The target is a bacterial sulfotransferase domain-containing protein. The site of interest spans several helices, a short stretch of strand and neighbouring loops, including the chain's C-terminal tail, and it mixes hydrophobic patches with charged side chains.

The target sequence is: MAGEIVIVSGLPRSGTSMMMRMLSADGMEVAVDNERKADEDNPCGYYELEQVKQIREDNAWLDELGGKVVKMISMLLFDLPSDRKYKIIFMKRDLNEILASQRVMLQRRGEQAAADNPEMETIFGKHLAEIKKWLGEQPNIEVIYVNYRDILDKPLESAGLVARFLGSGRDAEKMASVVDPSLYRQRSSGQGVVPADKGPERQADESEKEKIEEQLKALGYM

The starting design is a three-helix minibinder of 94 residues: SKAKELEKQIEKLDKEFKKYMDEKPKELKEALKNAKSKKEKKEAKELYDEIIDYFQNYKIQKFLLQRALAKAKGDDAAADEVFRVWMNFMQFDN

Here is the predicted structure of the unmutated complex.
Amino acid sequence: MAGEIVIVSGLPRSGTSMMMRMLSADGMEVAVDNERKADEDNPCGYYELEQVKQIREDNAWLDELGGKVVKMISMLLFDLPSDRKYKIIFMKRDLNEILASQRVMLQRRGEQAAADNPEMETIFGKHLAEIKKWLGEQPNIEVIYVNYRDILDKPLESAGLVARFLGSGRDAEKMASVVDPSLYRQRSSGQGVVPADKGPERQADESEKEKIEEQLKALGYM
Amino acid sequence: SKAKELEKQIEKLDKEFKKYMDEKPKELKEALKNAKSKKEKKEAKELYDEIIDYFQNYKIQKFLLQRALAKAKGDDAAADEVFRVWMNFMQFDN
């Protein structure tokens, strides 16, 4: 809509791509570089708009985002210029689920991932607290926090919250229609983390390994 | 100093990583070439998974040490940049 820039944000692996697909299903145009569908700096990753990485040096491209949504990881939000208005959909996910890929790796060595990476939980927790505080201090920013698990469990209800946040003309049923819990790789089963190799029918687990293999090949190791 | 100790830990980590990666991918290539039976194919897949897991663990350990080094030097901006780069590296998600 006119005047406000819509951003989907959060930590990596927090469901930002799922939210981008939901908004695309509603009819919002996703701001991506179609000639760079995969980020060449991250060939195993997602399509990104290259300009988001350069926001400190050049932010004029923000003026071209009317009616579109852009994905920006949470660390980049600190660099948003204060002379524009933003609506931010901030994805929240259990930090243990975000870090689960590291735990699978460490469990093969007879160690528990959570016990071996308290520094990661501390670092990410501090960052989340800092960005939440900073966002709350910005008069030019409206933010909604959307829980990843809630989207998977109650997609229409979560889509409704997002639709009301964005304003008239949003179709929560279209947003909810693209949510497929079987596509998402790590879930906390109640209180525990299920290692990725214990979800035997997950296509995403094989896709993650393939992306990491591509990184190793690019570095010359495979 | 703490910074010098962390630099030595990074150097040790990188040397161990190089040693592992000089050998294990070649071992995997040979295992895949020779795997005929279902058991042999399973063993090759386990080695593949081991290499993938090792690389991910190396990236985590490298990030933690690099950030700690920046903090030990009193350079919070460098620590934030290490974190920013590593977060971009984590964009394997859906």

All structures and binding effects described here are computed predictions, and none has been measured.

## Round 1: position 92

The first change is tryptophan in place of Phe92, which sits in the binder's C-terminal loop against the target's Arg13. The swap is predicted to be harmless, and the starting design remains the current lead. Tryptophan keeps that contact and also reaches the target's Lys211, but the larger ring brings no evident advantage.

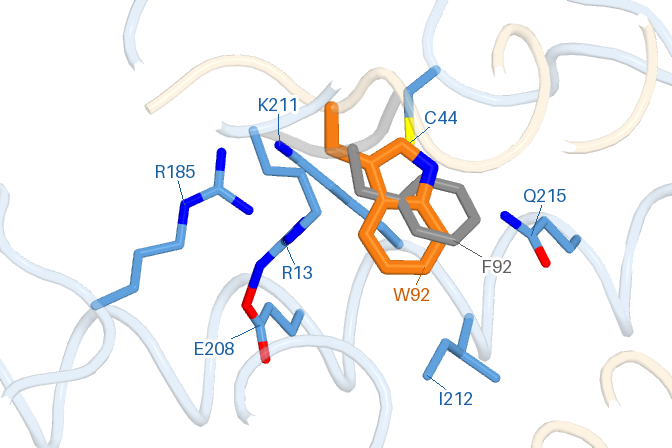
Tryptophan (orange) in place of Phe92 (gray), with target residues in blue, including Arg13, Glu208 and Lys211. The close-ups each come from a single predicted structure, whose polar contacts are dashed; only those that persist from model to model count as bonds in the text.

## Round 2: position 67

Next comes glutamate in place of Arg67, a second-helix residue that leans on the target's Ile123. The variant is a poorer predicted binder and is set aside. It cannot be placed reliably on the target, so any explanation is tentative: arginine's long reach, its positive charge or both may matter.

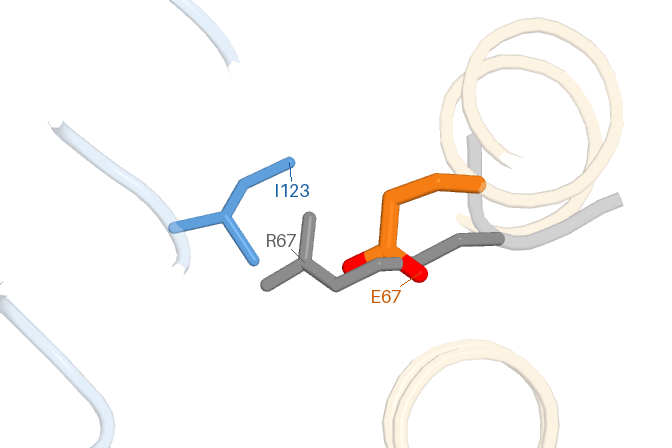
Glutamate in place of Arg67, with the target's Ile123.

## Round 3: position 88

On the binder's third helix, valine goes in place of Asn88, which only grazes the target's Ile73. The modelled interface improves, and this variant becomes the current lead. The binder shifts, bringing Val88 against the target's Lys53 and its own Phe92 against the target's Glu48 and Lys53. A small nonpolar side chain probably suits lysine's hydrocarbon stem better than an amide does.

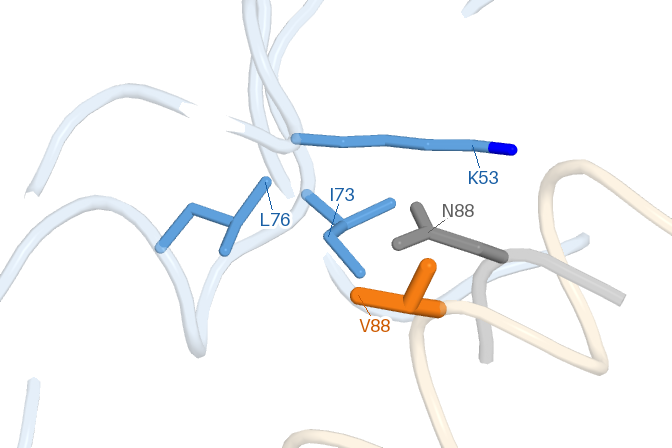
Valine in place of Asn88, with the target's Lys53, Ile73 and Leu76.

## Round 4: position 56

This round tries tyrosine in place of Gln56, a second-helix residue now touching the target's Leu106. Predicted binding is about the same, so glutamine stays. Tyrosine finds no consistent partner, which suggests that the Leu106 contact contributes little.

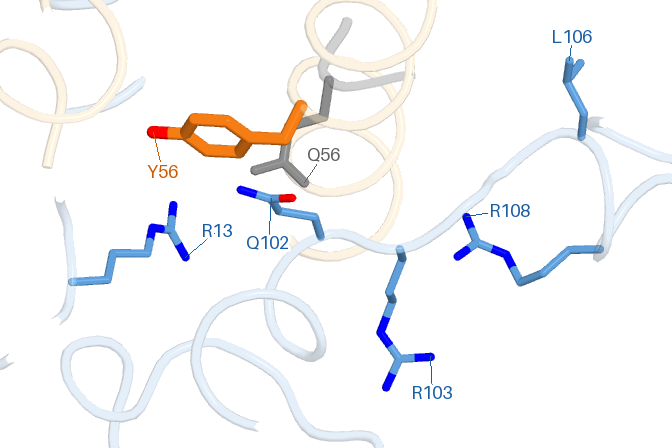
Tyrosine in place of Gln56, with target residues including Gln102, Leu106 and Arg108.

## Round 5: position 86

Alanine goes in place of Trp86, whose ring extends from the third helix onto the target's Met120 and Phe124. The change is predicted to be very harmful and is dropped. The variant has no dependable bound arrangement, probably because a methyl group cannot cover the hydrophobic surface that tryptophan does.

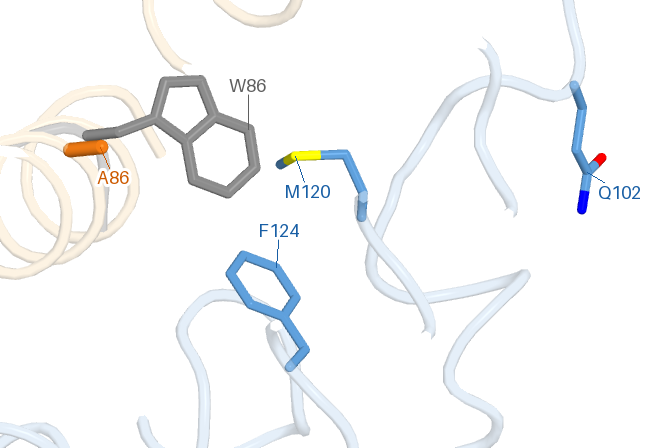
Alanine in place of Trp86, with the target's Gln102, Met120 and Phe124.

## Round 6: position 25

In the first helix, serine goes in place of Pro25, which rests on the target's Tyr221 and Met222. The variant scores about level with the current lead and is not adopted. Serine retains only the Tyr221 contact, and some contacts elsewhere disappear, apparently at little cost.

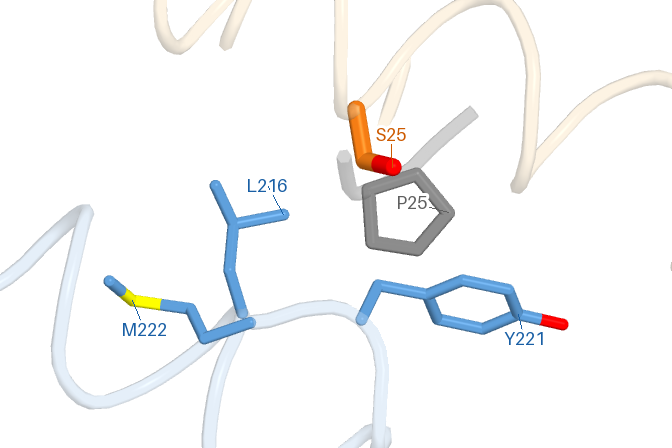
Serine in place of Pro25, with the target's Leu216, Tyr221 and Met222.

## Round 7: position 80

Here the change is leucine in place of Asp80, a third-helix residue that just brushes the target's Met75. It is predicted to be harmless, and the current lead stands. Leucine also only skims Met75, so it probably buries too little surface to help.

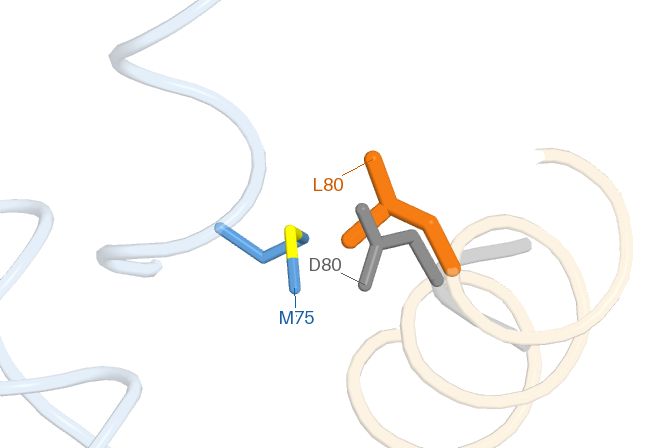
Leucine in place of Asp80, with the target's Met75.

## Round 8: position 48

The second helix receives tryptophan in place of Tyr48, which touches the target's Ile212 and hydrogen-bonds to its Gln215. Predicted binding hardly changes, and tyrosine stays. In a shifted pose, tryptophan meets the target's Lys209, while the binder's Ile52 and Phe55 gain hydrophobic contacts and its Leu32 loses ground. These gains and losses may cancel.

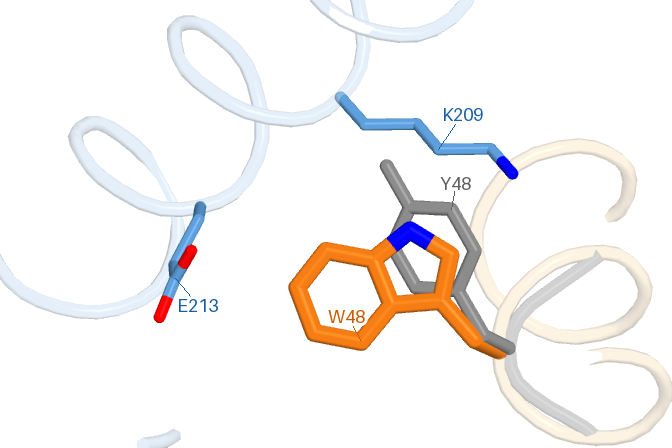
Tryptophan in place of Tyr48, with the old binder overlaid on the new pose beside the target's Lys209 and Glu213.

## Round 9: position 67

Now isoleucine goes in place of Arg67, the second-helix neighbour of the target's Ile123. This is predicted to impair binding severely, so arginine is retained. There is no trustworthy pose to inspect, but hydrophobicity alone seems insufficient. Both isoleucine and glutamate shorten the side chain and remove a positive charge that may complement the target's nearby Glu119.

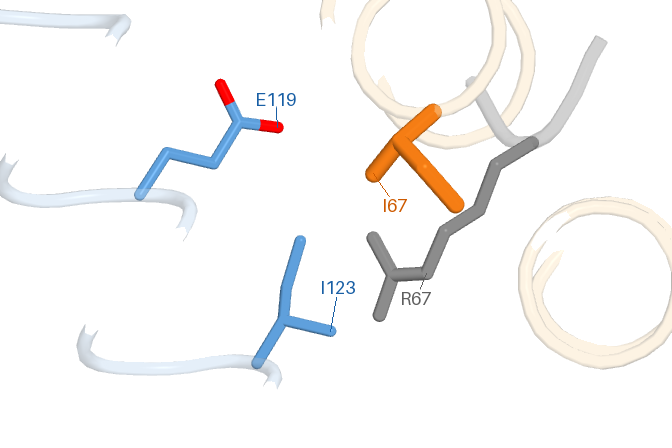
Isoleucine in place of Arg67, with the target's Glu119 and Ile123.

## Round 10: positions 25 and 89

Two changes arrive together: serine in place of Pro25, which contacts the target's Tyr221 and Met222, and aspartate in place of Phe89, a third-helix residue without a regular target partner. The pair is predicted to be helpful, and both enter the current lead.

The binder repositions, with Ser25 still against Tyr221 and Asp89 hydrogen-bonding to the target's Gln215. Its Val88 also reaches the target's Leu76. Since serine alone makes little difference, aspartate is the likelier contributor, perhaps because it gives the glutamine a polar partner.

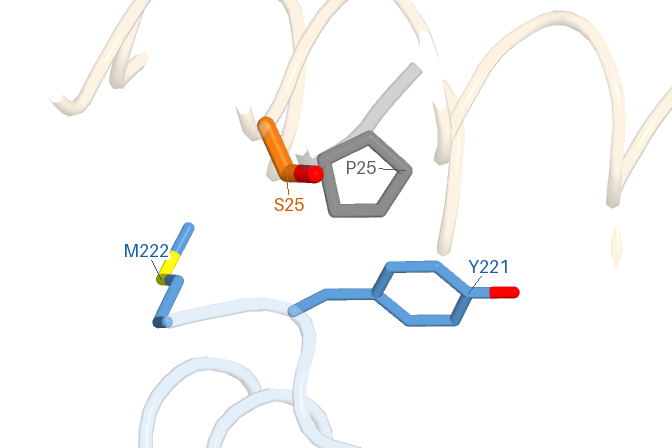
Serine in place of Pro25, with the target's Tyr221 and Met222.

## Round 11: positions 29 and 48

This variant has leucine in place of Lys29 and asparagine in place of Tyr48. The first-helix lysine lightly brushes the target's Gly220, Tyr221 and Met222, while the tyrosine now lies against the target's Glu213 and Met222, hydrogen-bonding to the former. The pair scores about level with the current lead, and neither change is kept.

The pose moves: Leu29 meets the target's Leu216 and Met222, and Asn48 touches the target's Ile212 and hydrogen-bonds to its Gln215. One set of contacts seems to be traded for a comparable one.

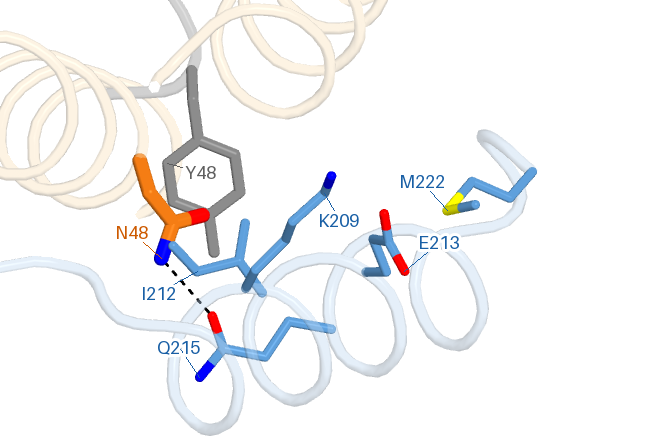
Asparagine in place of Tyr48, with target residues including Ile212, Glu213 and Gln215.

## Round 12: positions 48 and 90

The next pair is isoleucine in place of Tyr48, the partner of the target's Glu213 and Met222, and glutamine in place of Met90, which reaches from the third helix to the target's Pro12. The result is a better predicted binder, and both changes carry forward.

Ile48 touches Glu213 without the hydrogen bond, and Gln90 stays on Pro12. Elsewhere, the binder's Leu28 meets Met222, while its Ser25 and Gln56 gain hydrogen bonds to the target's Tyr221 backbone and Glu208, respectively. The benefit may lie in these indirect adjustments, and neither change can be credited alone.

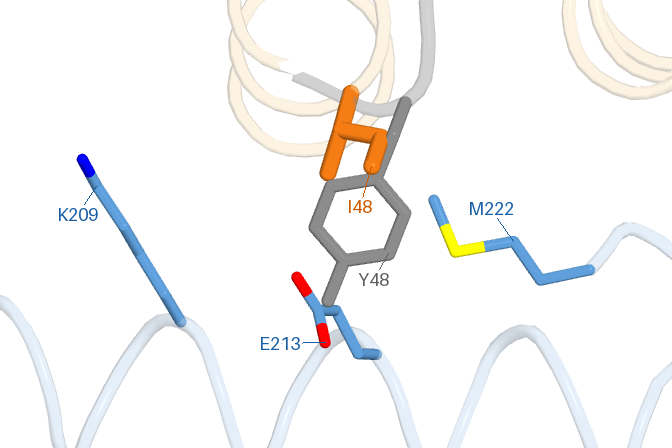
Isoleucine in place of Tyr48, with the target's Lys209, Glu213 and Met222.

## Round 13: position 93

In the binder's terminal loop, leucine goes in place of Asp93. On the target, the aspartate touches Tyr46, hydrogen-bonds to the Tyr47 backbone, forms a salt bridge with Lys71 and sits near the similarly charged Glu48. The change is predicted to improve binding and joins the current lead.

Leu93 lies against the target's Pro12, Arg13 and Glu208, with its backbone hydrogen-bonded to Lys71. The binder's Gln91 also gains contacts, although the previous round's new hydrogen bonds are lost. Added nonpolar packing and relief of charge repulsion plausibly outweigh the polar interactions given up.

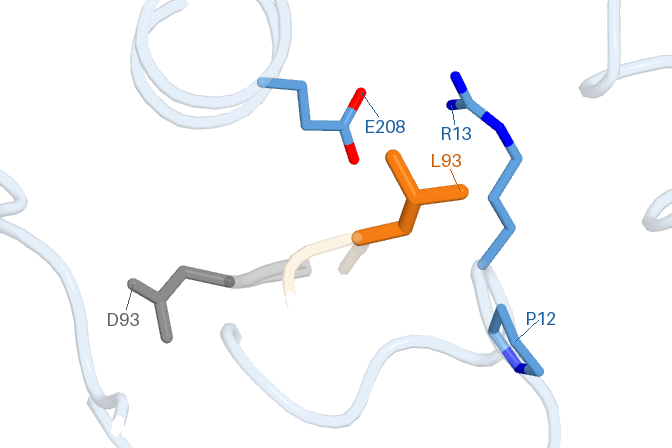
Leucine in place of Asp93, with the old binder overlaid on the new pose beside the target's Pro12, Arg13 and Glu208.

## Round 14: position 48

This round puts tyrosine in place of Ile48, which touches the target's Glu213. Predicted binding is essentially unchanged, and isoleucine stays. Tyrosine contacts the target's Lys209, Glu213 and Met222, hydrogen-bonding to Glu213 and the Lys209 backbone, yet these extra contacts bring no clear gain. The tie points to Gln90 as the likelier source of the improvement in round 12.

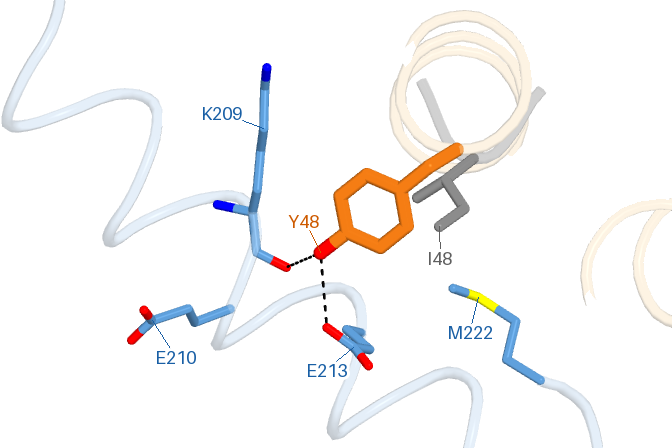
Tyrosine in place of Ile48, with target residues including Lys209, Glu213 and Met222.

## Round 15: position 32

Arginine goes in place of Leu32, a first-helix residue with no lasting target contact in the current lead. The change is predicted to be harmless and is not adopted. Arginine finds no stable partner either, probably because this position now lies outside the interface.

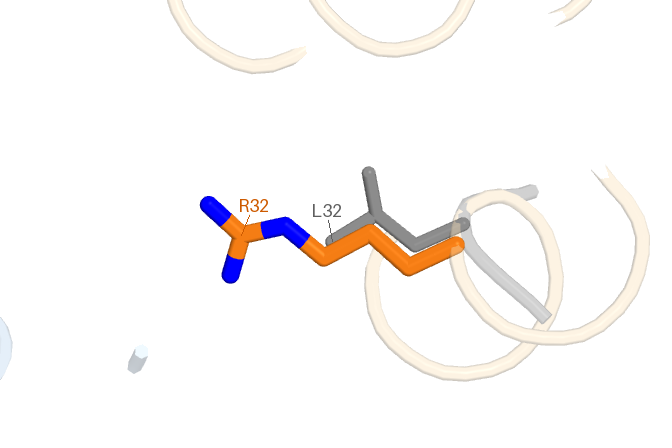
Arginine in place of Leu32, with no target residue near enough to show.

## What the predictions favor

The best design is the one from round 13, a far better predicted binder than the start. It carries Ser25, Ile48, Val88, Asp89, Gln90 and Leu93, and its interface is modelled with confidence.

Its sequence is: SKAKELEKQIEKLDKEFKKYMDEKSKELKEALKNAKSKKEKKEAKELIDEIIDYFQNYKIQKFLLQRALAKAKGDDAAADEVFRVWMVDQQFLN

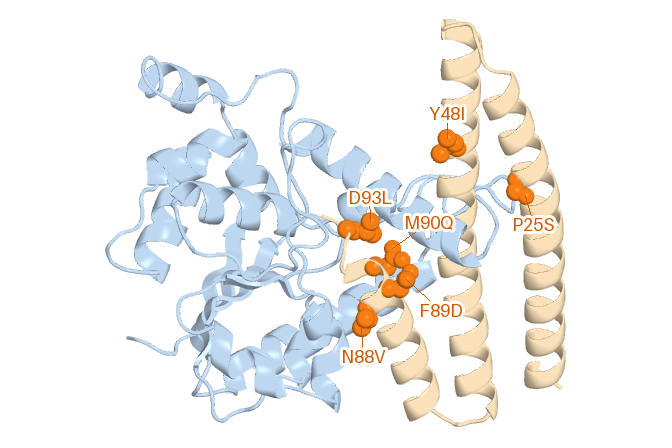
The whole final complex, with the target in pale blue, the binder in pale orange and side chains that differ from the start as orange spheres.

The predictions favor a binder that covers the target's Met120, Ile123 and Phe124, using a large aromatic side chain at position 86 and a long, positive one at 67. The binder's Ile60, Phe63, Leu64 and Phe83 share that patch, while its Ile52 and Phe55 meet another around the target's Ile212, though none of these is varied here.

Toward the binder's C-terminus, they favor a small nonpolar residue at 88, a hydrogen-bond acceptor at 89, probably glutamine at 90, and leucine at 93. Positions 25, 32, 48, 56, 80 and 92 tolerate the alternatives tried, as does 29 in a paired change. The choices to avoid, on these predictions, are stripping away the ring of Trp86, replacing Arg67 with a shorter acidic or branched residue, and leaving a negative charge at 93 beside the target's Glu48.